Designing a nanobody against a C_GCAxxG_C_C family protein

A tyrosine sits among threonines, leucines and charged side chains on a mostly helical patch of a C_GCAxxG_C_C family protein from Desulfovibrionaceae. That protein is our target, and the binder is a 126-residue nanobody. Every structure here is a computer model, and every outcome is a prediction rather than a measurement.

The target sequence: MSCAQALATTYADLVGLREEQAKALASGFGLGMGRKQTCGALTVALMLSGLAGKGDACASLMDAFEKEMGSTQCAFFVDQFGYSRCRDLLRFVSRQLNERAFG

The starting nanobody: DVQLVESGGGLVQAGGSLRLSCAASGFTFRPFAMYWGRQAPGKGREWVSGIRWGGDDTAYASSVKGRFTISRDNAKNTLYLQMNNLKPEDTALYYCVKPRRIVLFIEDVDLDDAYWGQGTQVTVSS

Structure prediction before any mutation:
């Protein structure tokens, strides 16, 4: 299960998704949508925020992620660090979700 | 309101077994990592074990590893601790613990900023 899917399935109940729906929705966002573009964890965080009624904070979350992690793009992390930053990215995103949408 | 109700404690001879249960209510159970903690007489609270939402990732204090097994039933909103080969040192009040926030990794919990139940007493005699 990809990082994007792990994040989506963890929060699924809070946004009215079944686990299998969350896995399916997140399946296309691994490895920056397969092209090392926007980090899948970040993309899924935006989707979860939208389902929680907090989608208007998209730019703020993108800005916070870039400021703290250095980039929104998967290539930045993978090309320099491989997958060693994945847990840190997930931790940051989960914290942002908790603060911004899930109390 | 968050409610955590532990049960299954009791008096048992050393070498014996007990199974603790924690009935959780007042929150959406599945996304939270859940924990057991304990407090021995005259000592501070210590964590015992933790488990992620899917049951696939578990952690144990070194003093109980191999003897205790944490599990959960998300359909019943229930957390369990199977305690085998009990020792007098395991005598304590055992608590079900819910983190204040969702954490993706068991080690990221702040047990000082968490909900603790009332506890169930486990007493292990020689």
């Amino acid at each position: 299960m990809s990082c994007a899917q792990a994040l989506a399935t963890t929060y699924a109940d809070l946004v009215g998704l079944r686990e299998e729906q969350a896995k399916a929705l997140a399946s296309g966002f691994g490895l920056g949508m397969g092209r090392k573009q926007t980090c899948g964890a970040l993309t899924v965080a935006l989707m979860l925020s939208g389902l929680a009624g907090k989608g208007d904070a998209c730019a703020s979350l993108m800005d916070a992620f870039e400021k703290e992690m250095g980039s929104t793009q998967c290539a930045f992390f993978v090309d320099q660090f491989g997958y060693s930053r994945c847990r840190d990215l997930l931790r940051f995103v989960s914290r942002q979700l908790n603060e911004r949408a899930f109390g | 309101d968050v409610q955590l109700v532990e049960s299954g404690g009791g008096l048992v001879q050393a070498g014996g077994s007990l199974r603790l249960s924690c009935a959780a209510s007042g929150f959406t159970f599945r996304p939270f990592a859940m924990y057991w903690g304990r407090q021995a007489p005259g000592k501070g609270r210590e964590w015992v074990s933790g488990i992620r939402w899917g049951g696939d990732d578990t952690a144990y204090a070194s003093s109980v590893k191999g003897r205790f097994t944490i599990s959960r039933d998300n359909a019943k909103n229930t957390l369990y601790l199977q305690m085998n080969n009990l020792k007098p040192e395991d005598t304590a009040l055992y608590y079900c613990v819910k983190p204040r926030r969702i954490v993706l990794f068991i080690e990221d919990v702040d047990l000082d900023d968490a909900y603790w139940g009332q506890g169930t007493q486990v007493t292990v005699s020689s």

Numbering runs sequentially along each chain, not by an antibody scheme. Substitutions are always in the binder, and each mutant is built on the running best. At the start, the binder's CDR1 and CDR2 loops meet the target between T9 and E19, while CDR3 reaches from target L7, T10 and Y11 across to the stretch from R87 to G103.

The first mutant combines W53P, I102D and E107L. Binder W53 lies against target T9, T10 and E19 and hydrogen-bonds to T10. Binder I102 rests on target Y11 and makes a backbone hydrogen bond to target N98, while E107 forms salt bridges with target R87 and R91. Carrying these substitutions, the binder is predicted to interact far more weakly than the starting design. It has no reliable placement, and the cost of lost packing cannot be separated from that of lost charge pairing.

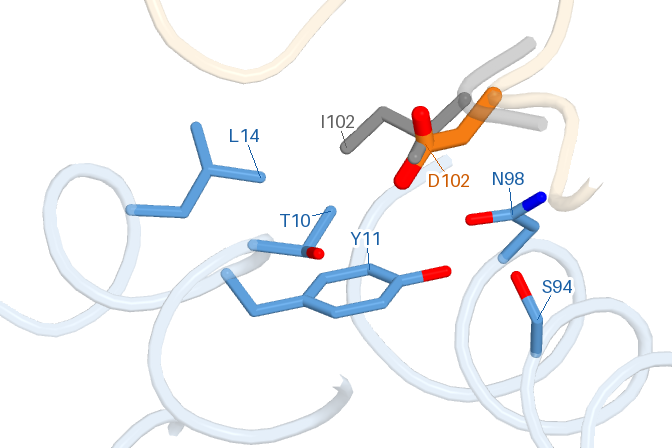
I102D laid onto the earlier design's pose near target T10, Y11, L14, S94 and N98, with the old side chain gray, the new one orange and target residues blue. Only one of the repeated predictions is pictured each time, with dashes for its possible hydrogen bonds; only those that persist from model to model count as bonds in the text.

G55D changes a CDR2 glycine that has no steady contact with the target. Predicted affinity stays about as it is. The aspartate finds no partner either, which probably explains the indifference, although binder L104 loses touch with target L7. The starting design stays.

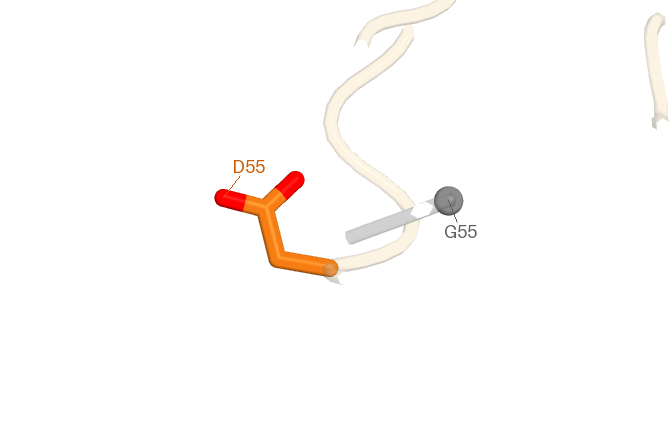
G55D, with no target residue close enough to be drawn.

Next come R101G and I102V. Binder R101 touches target N98 and G103 and hydrogen-bonds to the latter's backbone, while I102 sits on target Y11. Modelled affinity is roughly maintained, and neither substitution is kept. Glycine only grazes target N98, but valine preserves the isoleucine's contacts, suggesting that the long arginine is dispensable here.

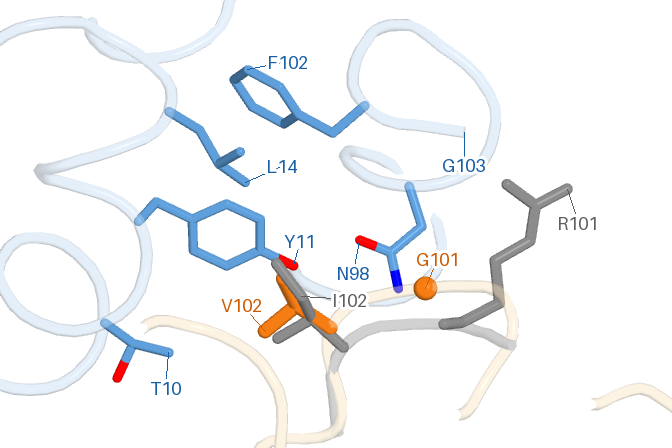
R101G and I102V near target Y11, N98 and G103.

I102S puts a small polar side chain where isoleucine meets target Y11. The predicted interaction is far weaker than that of the running best, and no convincing complex emerges. Serine could offer the same backbone hydrogen bond, so the likely loss is nonpolar packing against the tyrosine ring.

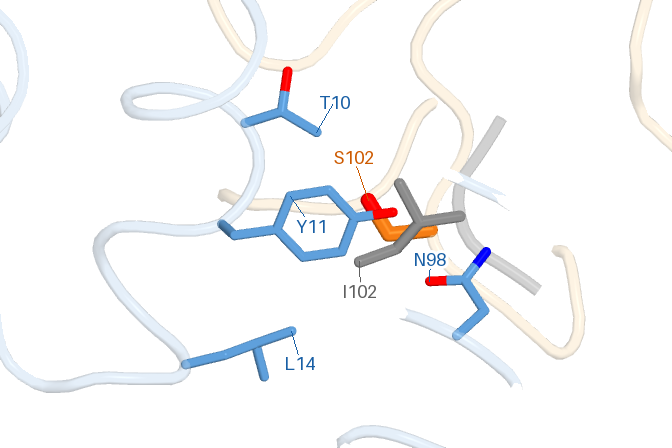
I102S near target T10, Y11, L14 and N98.

W53L and T58I both alter CDR2, where the tryptophan covers target T9, T10 and E19 and the threonine has no lasting contact. The pair improves predicted affinity and becomes the running best. Leucine touches only target T10, binder R52 gains a hydrogen bond to that threonine, and binder R101 stops resting against target G103. A smaller side chain may give R52 room, but neither substitution is tested alone.

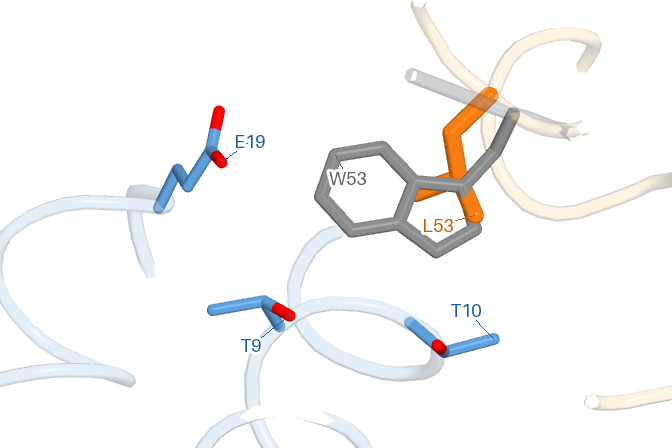
W53L near target T9, T10 and E19.

R30E, R100T and I102V arrive together. Binder R30 forms a salt bridge with target D13 and hydrogen-bonds to the backbone of target T9, R100 brushes target G103, and I102 contacts target Y11. Computed affinity falls sharply, with no dependable binding position. Repulsion between the new glutamate and target D13 is plausible, though this mutant cannot isolate it.

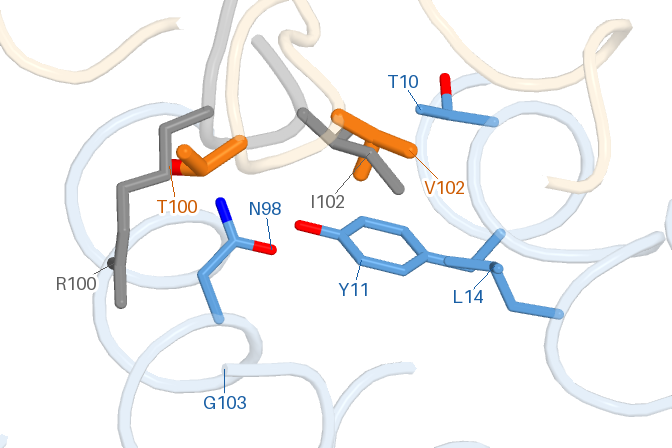
R100T and I102V near target Y11, N98 and G103.

R30Q replaces the arginine paired with target D13 by a neutral amide. With it, the binder is expected to bind more weakly than the running best. Glutamine still touches target D13 and bonds to the backbone of target T9, but the salt bridge is gone, as is a hydrogen bond from binder R101 to the backbone of target N98. The positive charge itself appears to matter.

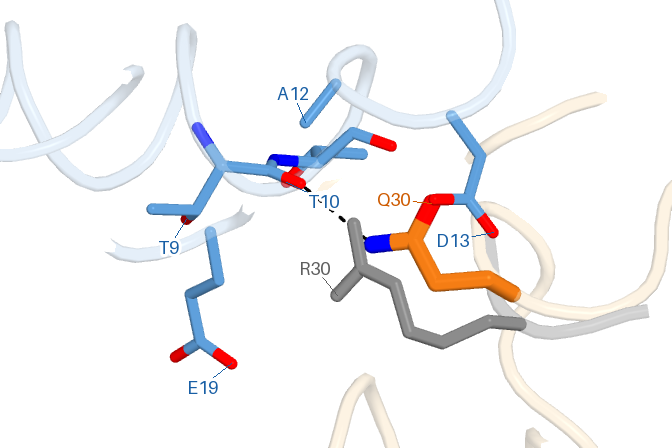
R30Q near target T9, T10, A12, D13 and E19.

L104I moves the branch point of a side chain nestled among target L7, T10, L90 and S94. It improves predicted affinity and is carried forward. Isoleucine keeps those neighbours and also reaches target R91. Since the two side chains are the same size and both hydrophobic, a better match of shape is the likely reason.

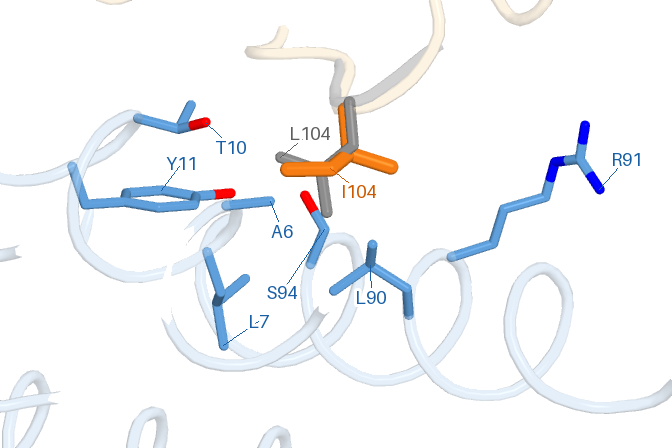
L104I among target L7, T10, L90, R91 and S94.

I102V, now on its own, trims a carbon from the side chain on target Y11. Modelled affinity holds about level, and the running best is unchanged. Valine keeps the tyrosine contact and the backbone bond to target N98, though binder I104 slips away from target R91. Either branched hydrophobic residue seems sufficient.

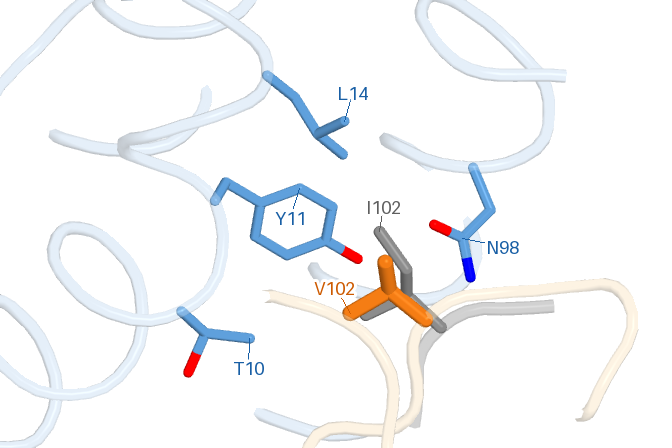
I102V near target T10, Y11, L14 and N98.

R101L and I102D replace the arginine lying along target N98 and G103 and the isoleucine on target Y11. The computed interaction is far weaker than that of the running best, and the binder's position becomes uncertain. A carboxylate is costly to bury against an aromatic ring, which would fit the serine result, but the leucine may contribute too.

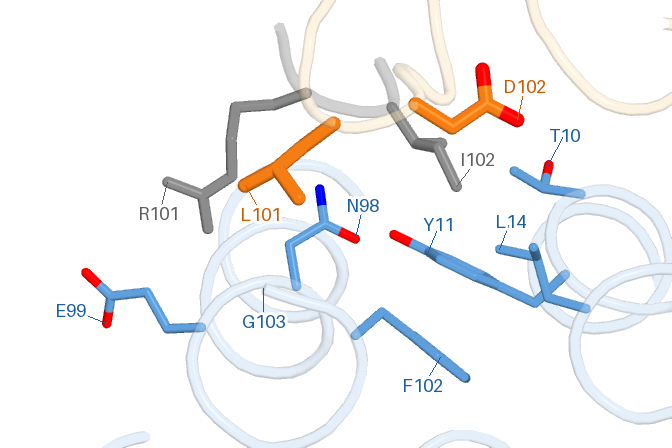
R101L and I102D near target Y11, L14, N98 and G103.

G54S and G55S add small side chains to CDR2 glycines that have no stable target contact. They leave predicted affinity essentially as it is and are not kept. Neither serine engages the target, so this part of the loop probably lies outside the interface.

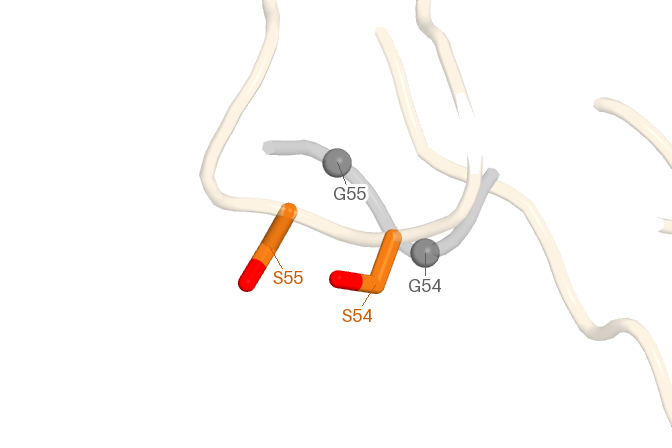
G54S and G55S, with no target residue near enough to be drawn.

Another mutant combines P31V, I104M and D108Q. Binder P31 leans on target D13 and L14, I104 sits among target L7, T10, L90, R91 and S94, and D108 forms a salt bridge with target R91. Expected affinity is much worse, and the model settles on no clear arrangement. Loop stiffness, hydrophobic fit and charge all change at once, and any could be responsible.

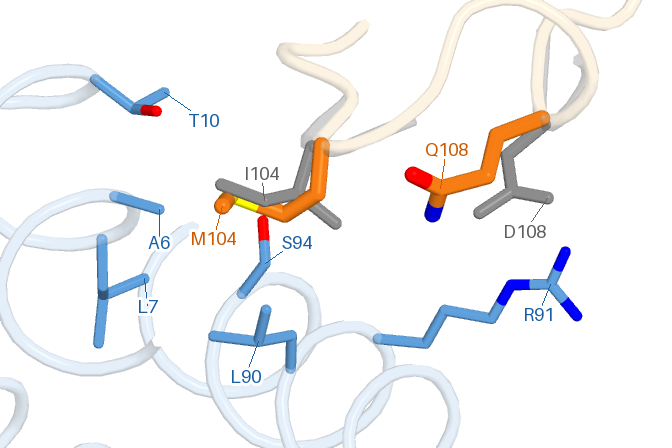
I104M and D108Q near target L7, T10, L90, R91 and S94.

R30P, I104V and E107R alter the partner of target D13, the isoleucine between target L7 and L90, and the partner of target R87 and R91. Carrying all three, the binder has a far weaker predicted interaction and no trustworthy placement. Proline cannot form a salt bridge, and the new arginine would face like charges, but the blame cannot be apportioned.

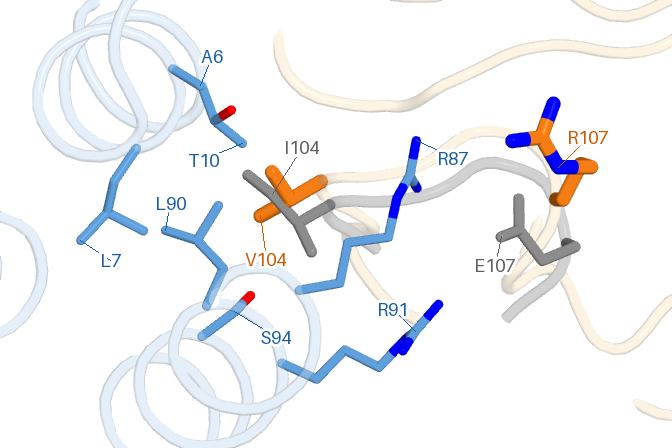
I104V and E107R near target L7, R87, L90 and R91.

T28I is tried with G55D and I102V. In the running best, binder T28 touches target L14, G55 has no steady partner, and I102 meets target Y11. The combination improves predicted affinity, and all three are carried forward. Binder I28 contacts target D13 as well as L14, D55 stays unengaged, V102 keeps the old contacts, and I104 loses target R91. Extra nonpolar surface beside target L14 could help, and the other two substitutions were neutral individually, but T28I is never isolated.

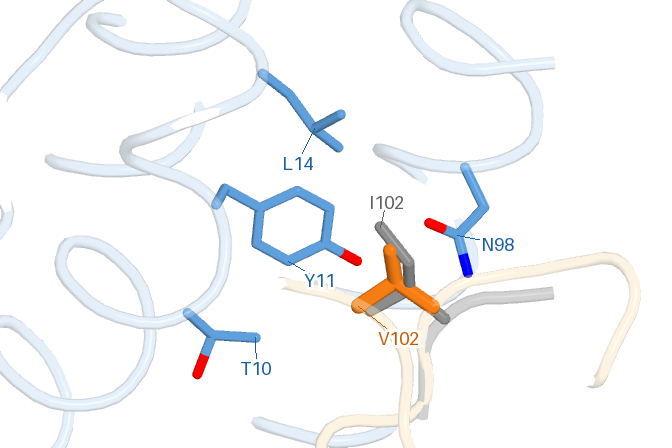
I102V beside target T10, Y11, L14 and N98.

P31G and R101N change the proline on target D13 and L14 and the arginine that now touches target N98 and bonds to its backbone. Modelled affinity worsens. Glycine only skims target T10 and D13, and asparagine touches target N98 without the hydrogen bond. Binder I28 loses target D13 and binder R30 loses its bond to target T9, although I104 regains target R91. A looser CDR1 is one possible explanation.

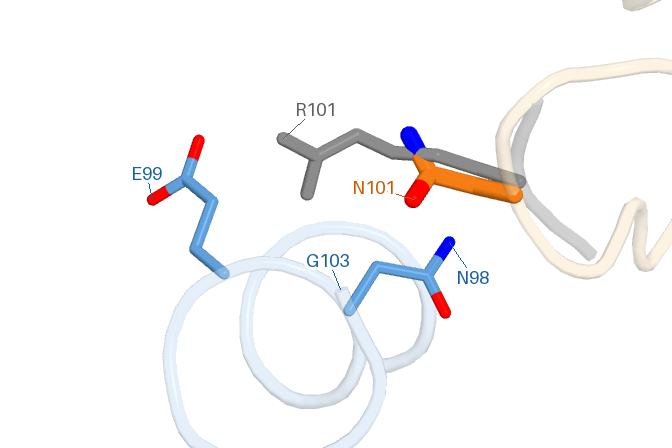
R101N near target N98, E99 and G103.

P31G is then paired with R52H, replacing the same proline and the arginine that hydrogen-bonds to target T10. The predicted interaction is weaker than that of the running best. Histidine scarcely reaches target T10, glycine again makes only glancing contact, and binder I28, R30 and I104 shift just as before. The repetition suggests that proline holds CDR1 in shape, though P31G is never tested alone.

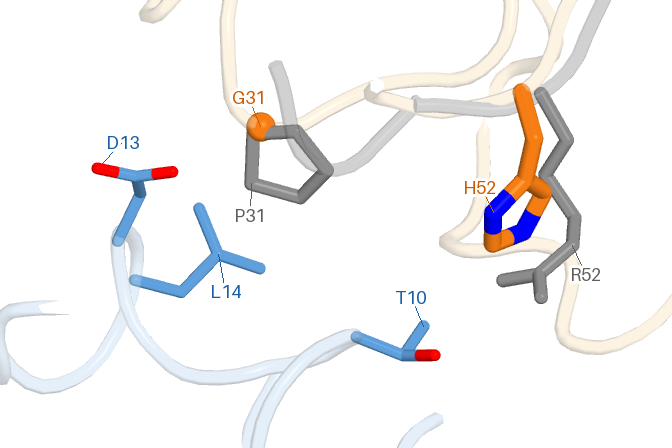
P31G and R52H near target T10, D13 and L14.

R52T, L53E and D108P replace both CDR2 residues on target T10 and the aspartate paired with target R91. They greatly weaken computed affinity, leaving no credible bound arrangement. Lost polar contacts, a charge in place of leucine and a proline constraining CDR3 are all possible causes.

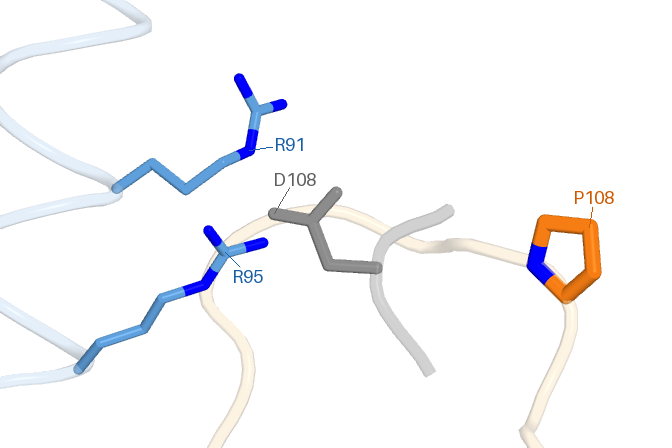
D108P laid onto the earlier design's pose near target R91 and R95.

The best design overall therefore carries T28I, W53L, G55D, T58I, I102V and L104I. It is predicted to bind far better than the starting nanobody, with moderate confidence in the modelled interface.

Its sequence: DVQLVESGGGLVQAGGSLRLSCAASGFIFRPFAMYWGRQAPGKGREWVSGIRLGDDDIAYASSVKGRFTISRDNAKNTLYLQMNNLKPEDTALYYCVKPRRVVIFIEDVDLDDAYWGQGTQVTVSS

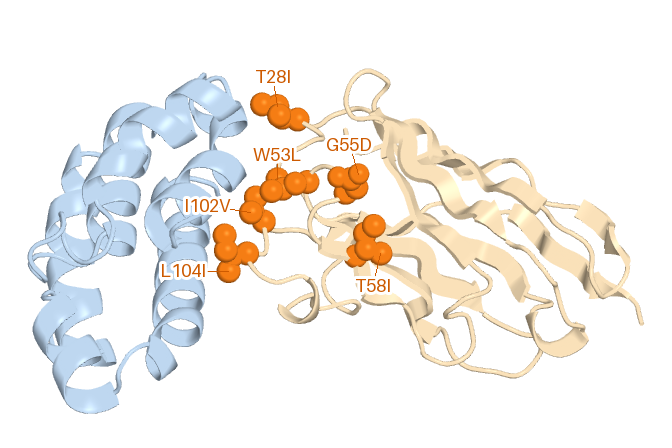
The whole final complex, with the target pale blue, the binder pale orange and side chains that differ from the start as orange spheres.

Against this target, the predictions favor a hydrophobic centre flanked by complementary charges. In the centre, they favor isoleucine or valine at binder position 102 against target Y11, and isoleucine over leucine at 104 between target L7 and L90. Binder F105, never varied, lies against target R87, L90 and R91. On the flanks, they favor arginine at binder position 30 opposite target D13 and, less certainly, acids at 107 and 108 opposite target R87 and R91.

Evidence from combined substitutions also supports isoleucine at binder position 28 and proline at 31 beside target D13 and L14, with arginine at 52 and leucine at 53 on target T10. Binder positions 54, 55 and 101 look more forgiving. The models argue most directly against a small polar residue at 102 or a loss of positive charge at 30, and more tentatively against glycine at 31 or removing the acids that face the target's arginines.